Edits to a nanobody against a MerR family regulator

A lone tyrosine sits beside a run of arginines in a helical site on the target, a MerR family transcriptional regulator from an Alphaproteobacteria bacterium. The structures and the effect of every edit are inferred from computed predictions, not measured.

Target sequence: MIAFDELMRRFAELNAAELSRWVENRWVVPETATEEGGERWVFHEVDVARVELILDIRREFAVDDEALSLVLSLLDQVYSLRRQMRRLCDALEQQPPEIRDAIRRALPPASRET

Starting nanobody, numbered sequentially along its chain: EVQLVESGGGLVQPGGSLRLSCAASGSTFGDYMKAWYRQAPGKGRELVAGIEGLGYTDYADSVKGRFTISRDNAKNTLYLQMNSLRPEDTAVYYCAFLRLNLVGIVEEYYWGQGTLVTVSS

At the start, the binder's CDR2 loop lays E52, L54 and Y56 against target Y79, while CDR3 meets target R82, M85 and C89.

The first step changes I to V at position 51, D to L at 58 and N to L at 101, giving a far weaker predicted binder than the start. Binder D58 forms salt bridges with target R86 and R87, which leucine cannot do. That is a plausible cause, since I51 has no steady contact and N101 bonds through its backbone, but the variant cannot be placed reliably.

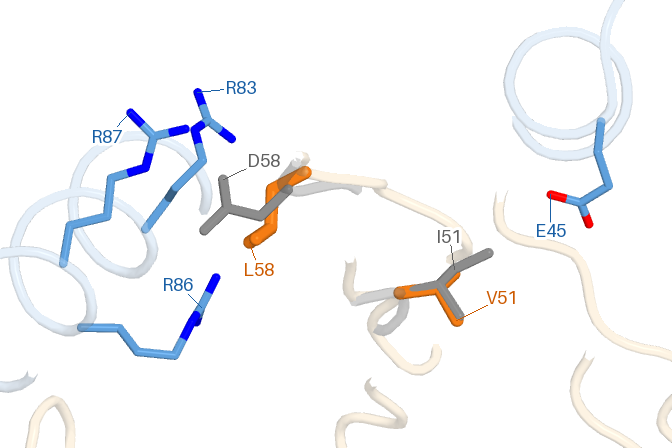
D to L at 58 and I to V at 51, overlaid on the earlier pose near target R83, R86 and R87, with old side chains gray, new ones orange and target residues blue. These views use one predicted model apiece and draw its polar contacts as dashes; a bond that most other predictions lack is treated as absent in the text.

With Y to R at position 56, D to N at 58 and N to Q at 101, the complex is likely far looser than with the starting design. Binder Y56 rests against target L75, D76 and Y79 and hydrogen bonds to R50 and D76. Adding a positive charge and removing a negative one near so many arginines may explain why no dependable pose emerges.

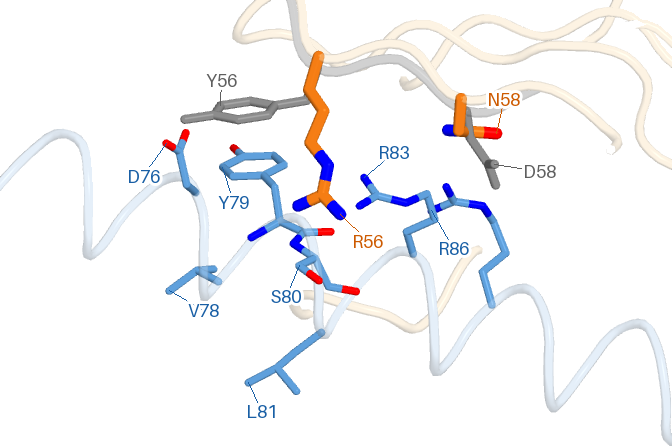
Y to R at 56 and D to N at 58, overlaid on the earlier pose near target D76, Y79, R83 and R86.

Changing Y to L at position 56, G to V at 104 and I to P at 105 is a large predicted regression, with an uncertain pose. Leucine lacks the tyrosine's ring and hydroxyl, while valine and proline may constrain CDR3 where binder I105 meets target M85 and C89.

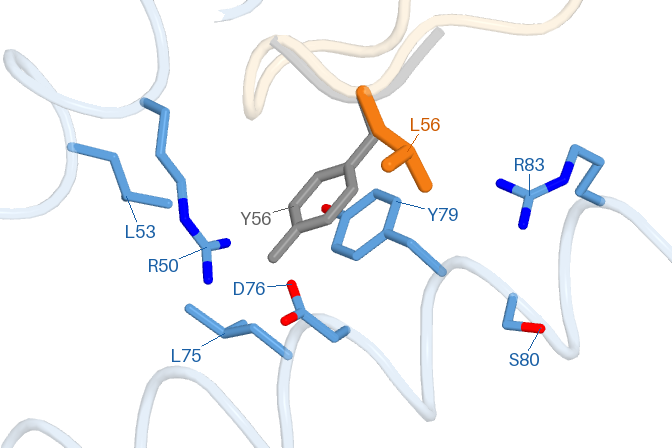
Y to L at 56, overlaid on the earlier pose near target L75, D76 and Y79.

A variant with Y to A at position 56 and T to S at 57 is predicted to bind far more weakly than the start. It has no reliable placement. Binder T57 only grazes target R83 and serine is a mild replacement, so the missing aromatic ring is the likelier cause.

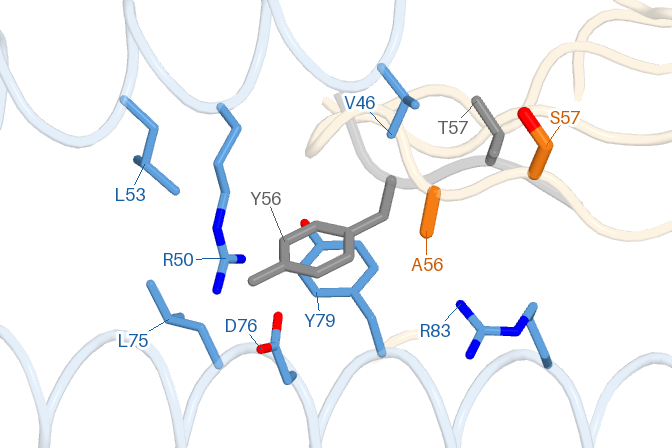
Y to A at 56 and T to S at 57, with target D76, Y79 and R83.

The complex bearing M to W at position 33 and L to D at 102 is likely much looser, and its geometry is unresolved. Binder M33, in CDR1, lies against target R86, where a rigid indole may not fit. Binder L102 bonds to target R82 through its backbone, which aspartate could also do.

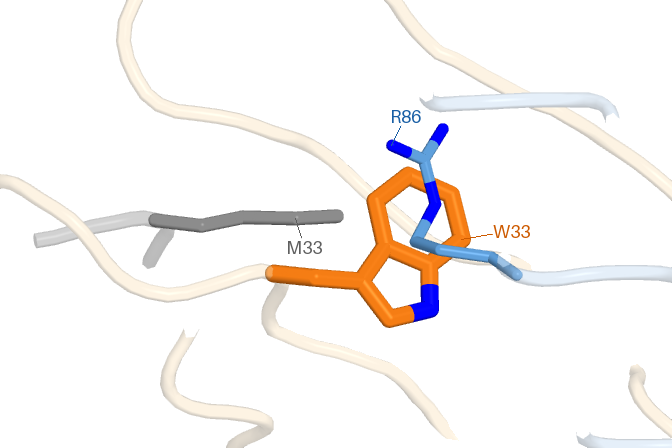
M to W at 33, with target R86.

Changing Y to R at both positions 56 and 59 is a steep predicted regression from the start, and no trustworthy pose results. The edits remove the packing of binder Y56, and position 59, whose backbone bonds to target R87, gains a charge that this arginine probably repels.

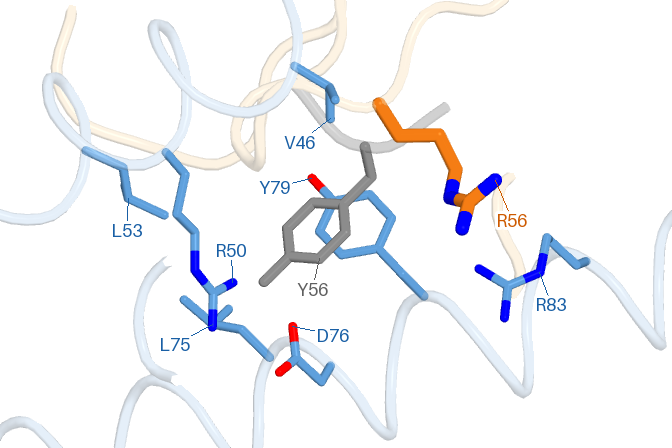
Y to R at 56, with target R50, L75, D76 and Y79.

Built from the start, the variant with Y to N at position 32 and V to W at 103 is the stronger predicted binder. Binder N32 now brushes target R82, and W103, like the valine, only skims R82 and M85. The backbone of binder G104 gains a hydrogen bond to target R86, suggesting that CDR3 settles differently. Both edits are carried forward.

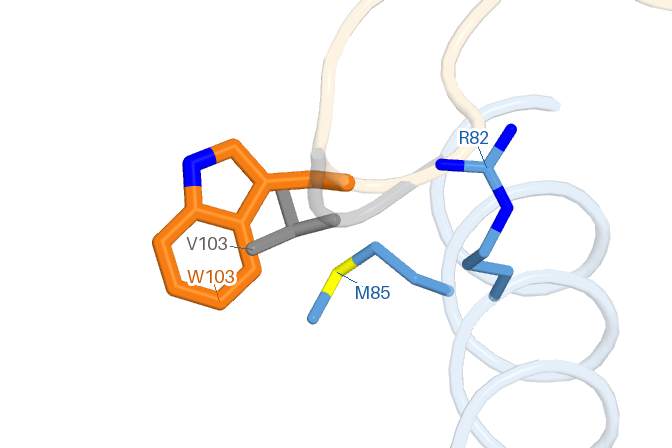
V to W at 103, with target R82 and M85.

With F to S at position 29, D to N at 31 and T to M at 57, the complex is likely tighter than with the best design so far. Binder M57 nestles against target E45 and V46, where threonine only grazed V46. Binder S29 makes no steady contact and N31 just reaches target R82, so the longer, flexible methionine is the most visible explanation, though it is not tested alone. All three edits are kept.

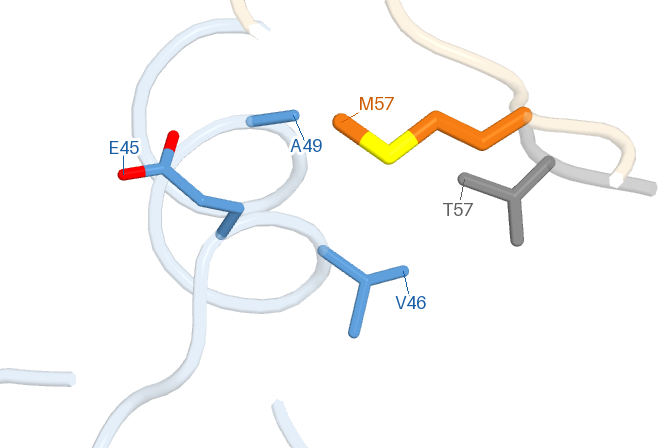
T to M at 57, with target E45, V46 and A49.

Changing G to N at position 53, N to D at 101 and L to D at 102 is a predicted improvement, and all three are carried forward. The contacts do not explain it: position 53 still has no steady partner, and 101 and 102 keep their backbone bonds to target R82. Added negative charge may suit the arginine-rich helix. Aspartate at 102 is evidently tolerated here, which points toward W33 as the problem in the fifth step.

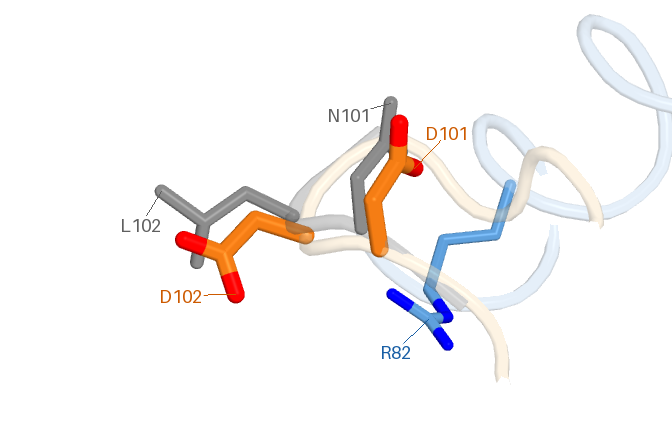
N to D at 101 and L to D at 102, with target R82.

The variant with M to R at position 33, L to Y at 100 and V to I at 106 is predicted to bind far more weakly than the best design so far. Its placement is uncertain. Binder L100 and V106 make only glancing contacts, whereas R33 would put a positive charge beside target R86, a likely source of repulsion.

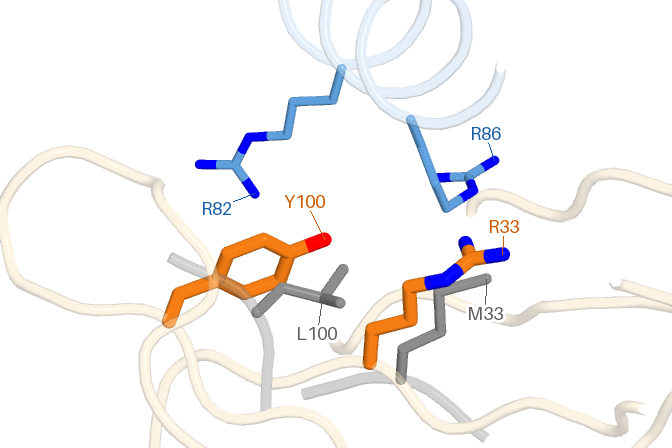
M to R at 33 and L to Y at 100, with target R82 and R86.

With Y to G at position 56, D to N at 58 and G to T at 104, the complex is likely far looser and has no settled pose. The edits strip away the ring, which by now also reaches target L53, and the charge that pairs with target R86 and R87. Threonine may also disturb the backbone bond from binder G104 to R86.

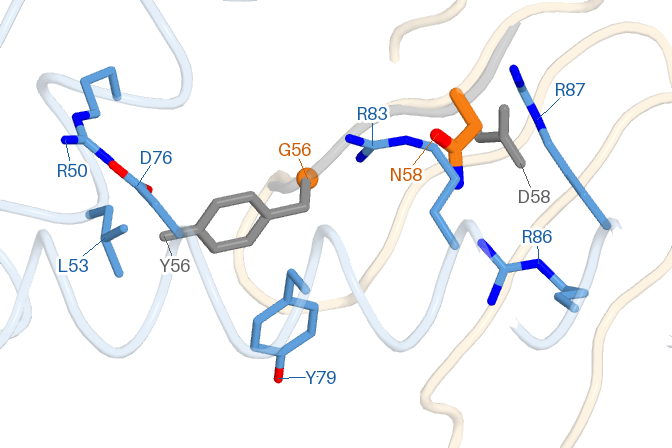
Y to G at 56 and D to N at 58, overlaid on the earlier pose near target L53, Y79, R86 and R87.

Changing M to F at position 33, M to I at 57 and W to D at 103 is a large predicted regression. Binder F33 still leans on target R86, but I57 holds only V46, and D103 has no steady contact. The binder's framework residues T68 and S70 also leave target E45, and Y56 leaves target L53. Shorter, branched isoleucine may support this edge of the interface less well.

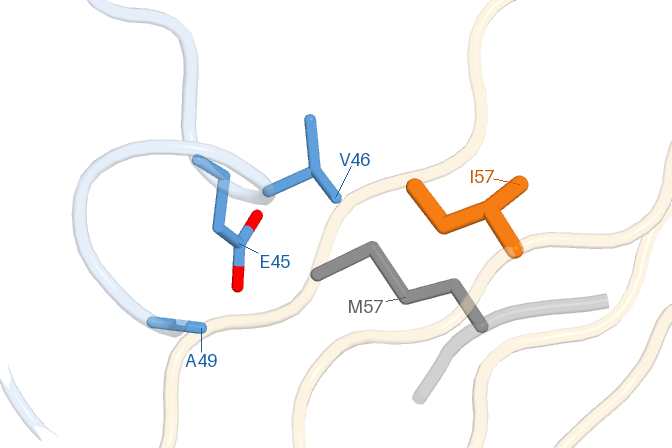
M to I at 57, with target E45, V46 and A49.

A variant with G to A at position 55, Y to R at 56 and D to Y at 58 is a much weaker predicted binder and cannot be positioned reliably. Alanine adds bulk near target A49, but the larger costs are probably the lost ring at 56 and the salt bridges that tyrosine at 58 cannot form.

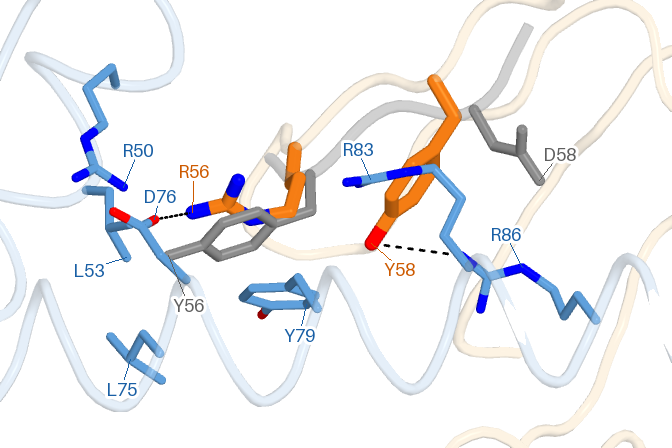
Y to R at 56 and D to Y at 58, with target D76, Y79, R83 and R86.

The complex bearing E to D at position 52, L to K at 54 and G to K at 104 is likely far looser, with no credible pose. Binder E52 forms salt bridges with target R82 and R86, and aspartate may be too short to span them. The lysines bring positive charge toward these arginines, and one replaces a leucine seated against target L53 and Y79.

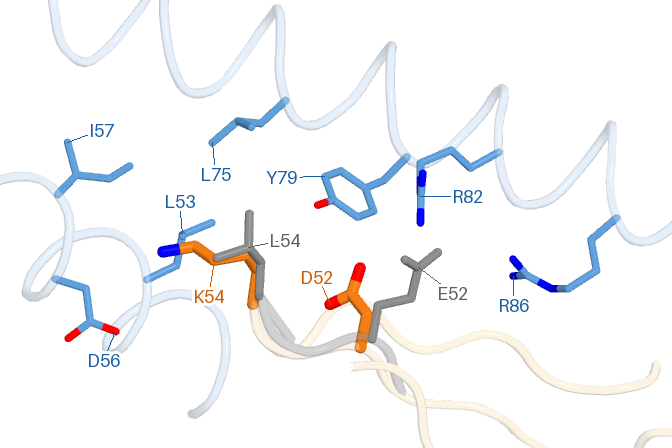
E to D at 52 and L to K at 54, overlaid on the earlier pose near target L53, Y79, R82 and R86.

Changing Y to F at position 56 and L to Y at 100 is a sharp predicted regression. Binder F56 keeps the ring's packing but, lacking the hydroxyl, loses the hydrogen bonds to target D76. Binder Y100 and N31 engage target R82 and Y37 reaches target D90, yet the links from binder E52 to R86 and from D58 and Y59 to R87 disappear. The hydroxyl may matter, although Y100 also appears in the tenth step and could share the blame.

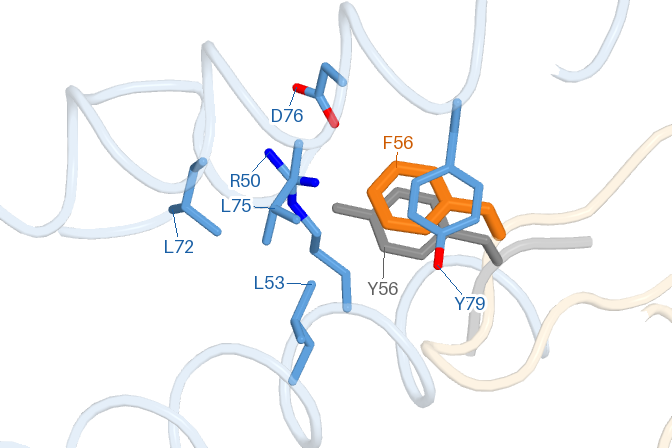
Y to F at 56, with target L53, L75, D76 and Y79.

The variant with M to W at position 57 and D to Q at both 101 and 102 is predicted to bind far more weakly than the best design so far. The edited positions keep their contacts, and the framework gains bonds to target D90 and Q94. However, binder E52 loses its salt bridge to target R86, Y59 its bond to R87, and T68 its contact with E45. Extra bulk, lost negative charge or both may shift the binder.

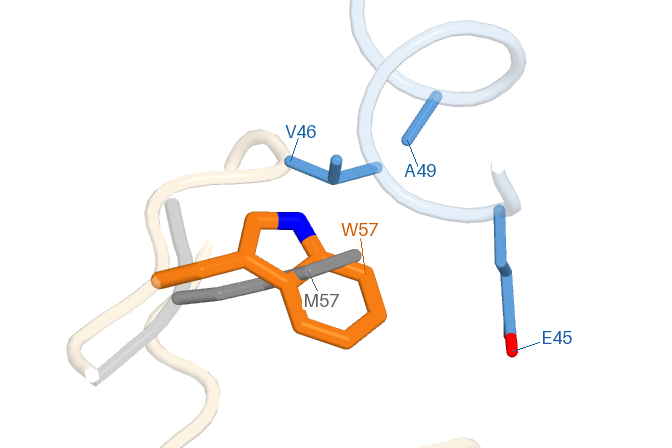
M to W at 57, with target E45, V46 and A49.

The best design overall comes from the ninth step and carries S29, N31, N32, N53, M57, D101, D102 and W103. It is predicted to bind far better than the start, with a confidently modelled interface.

Final sequence: EVQLVESGGGLVQPGGSLRLSCAASGSTSGNNMKAWYRQAPGKGRELVAGIENLGYMDYADSVKGRFTISRDNAKNTLYLQMNSLRPEDTAVYYCAFLRLDDWGIVEEYYWGQGTLVTVSS

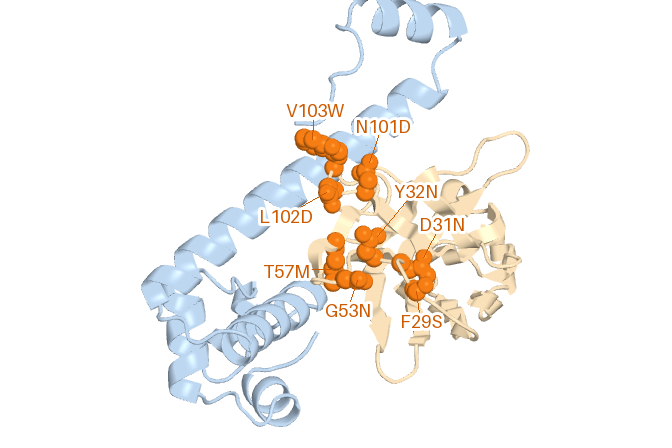
The final complex, with the target pale blue, the binder pale orange and side chains that differ from the start as orange spheres.

The predictions favor a binder anchored by CDR2: tyrosine at 56 to pack among target L53, L75 and Y79 and bond to D76, leucine at 54 beside it, and acidic E52 and D58 to pair with target R82, R86 and R87. They favor flexible methionine at 33 against target R86 and at 57 against E45 and V46, along with an acidic CDR3 whose backbone bonds to R82 and R86 while binder I105 covers target M85 and C89. Because every step combines edits, these individual preferences remain inferences. The predictions disfavor added positive charge near the arginines, aromatic bulk at 33 or 57, and replacement of binder Y56 or D58.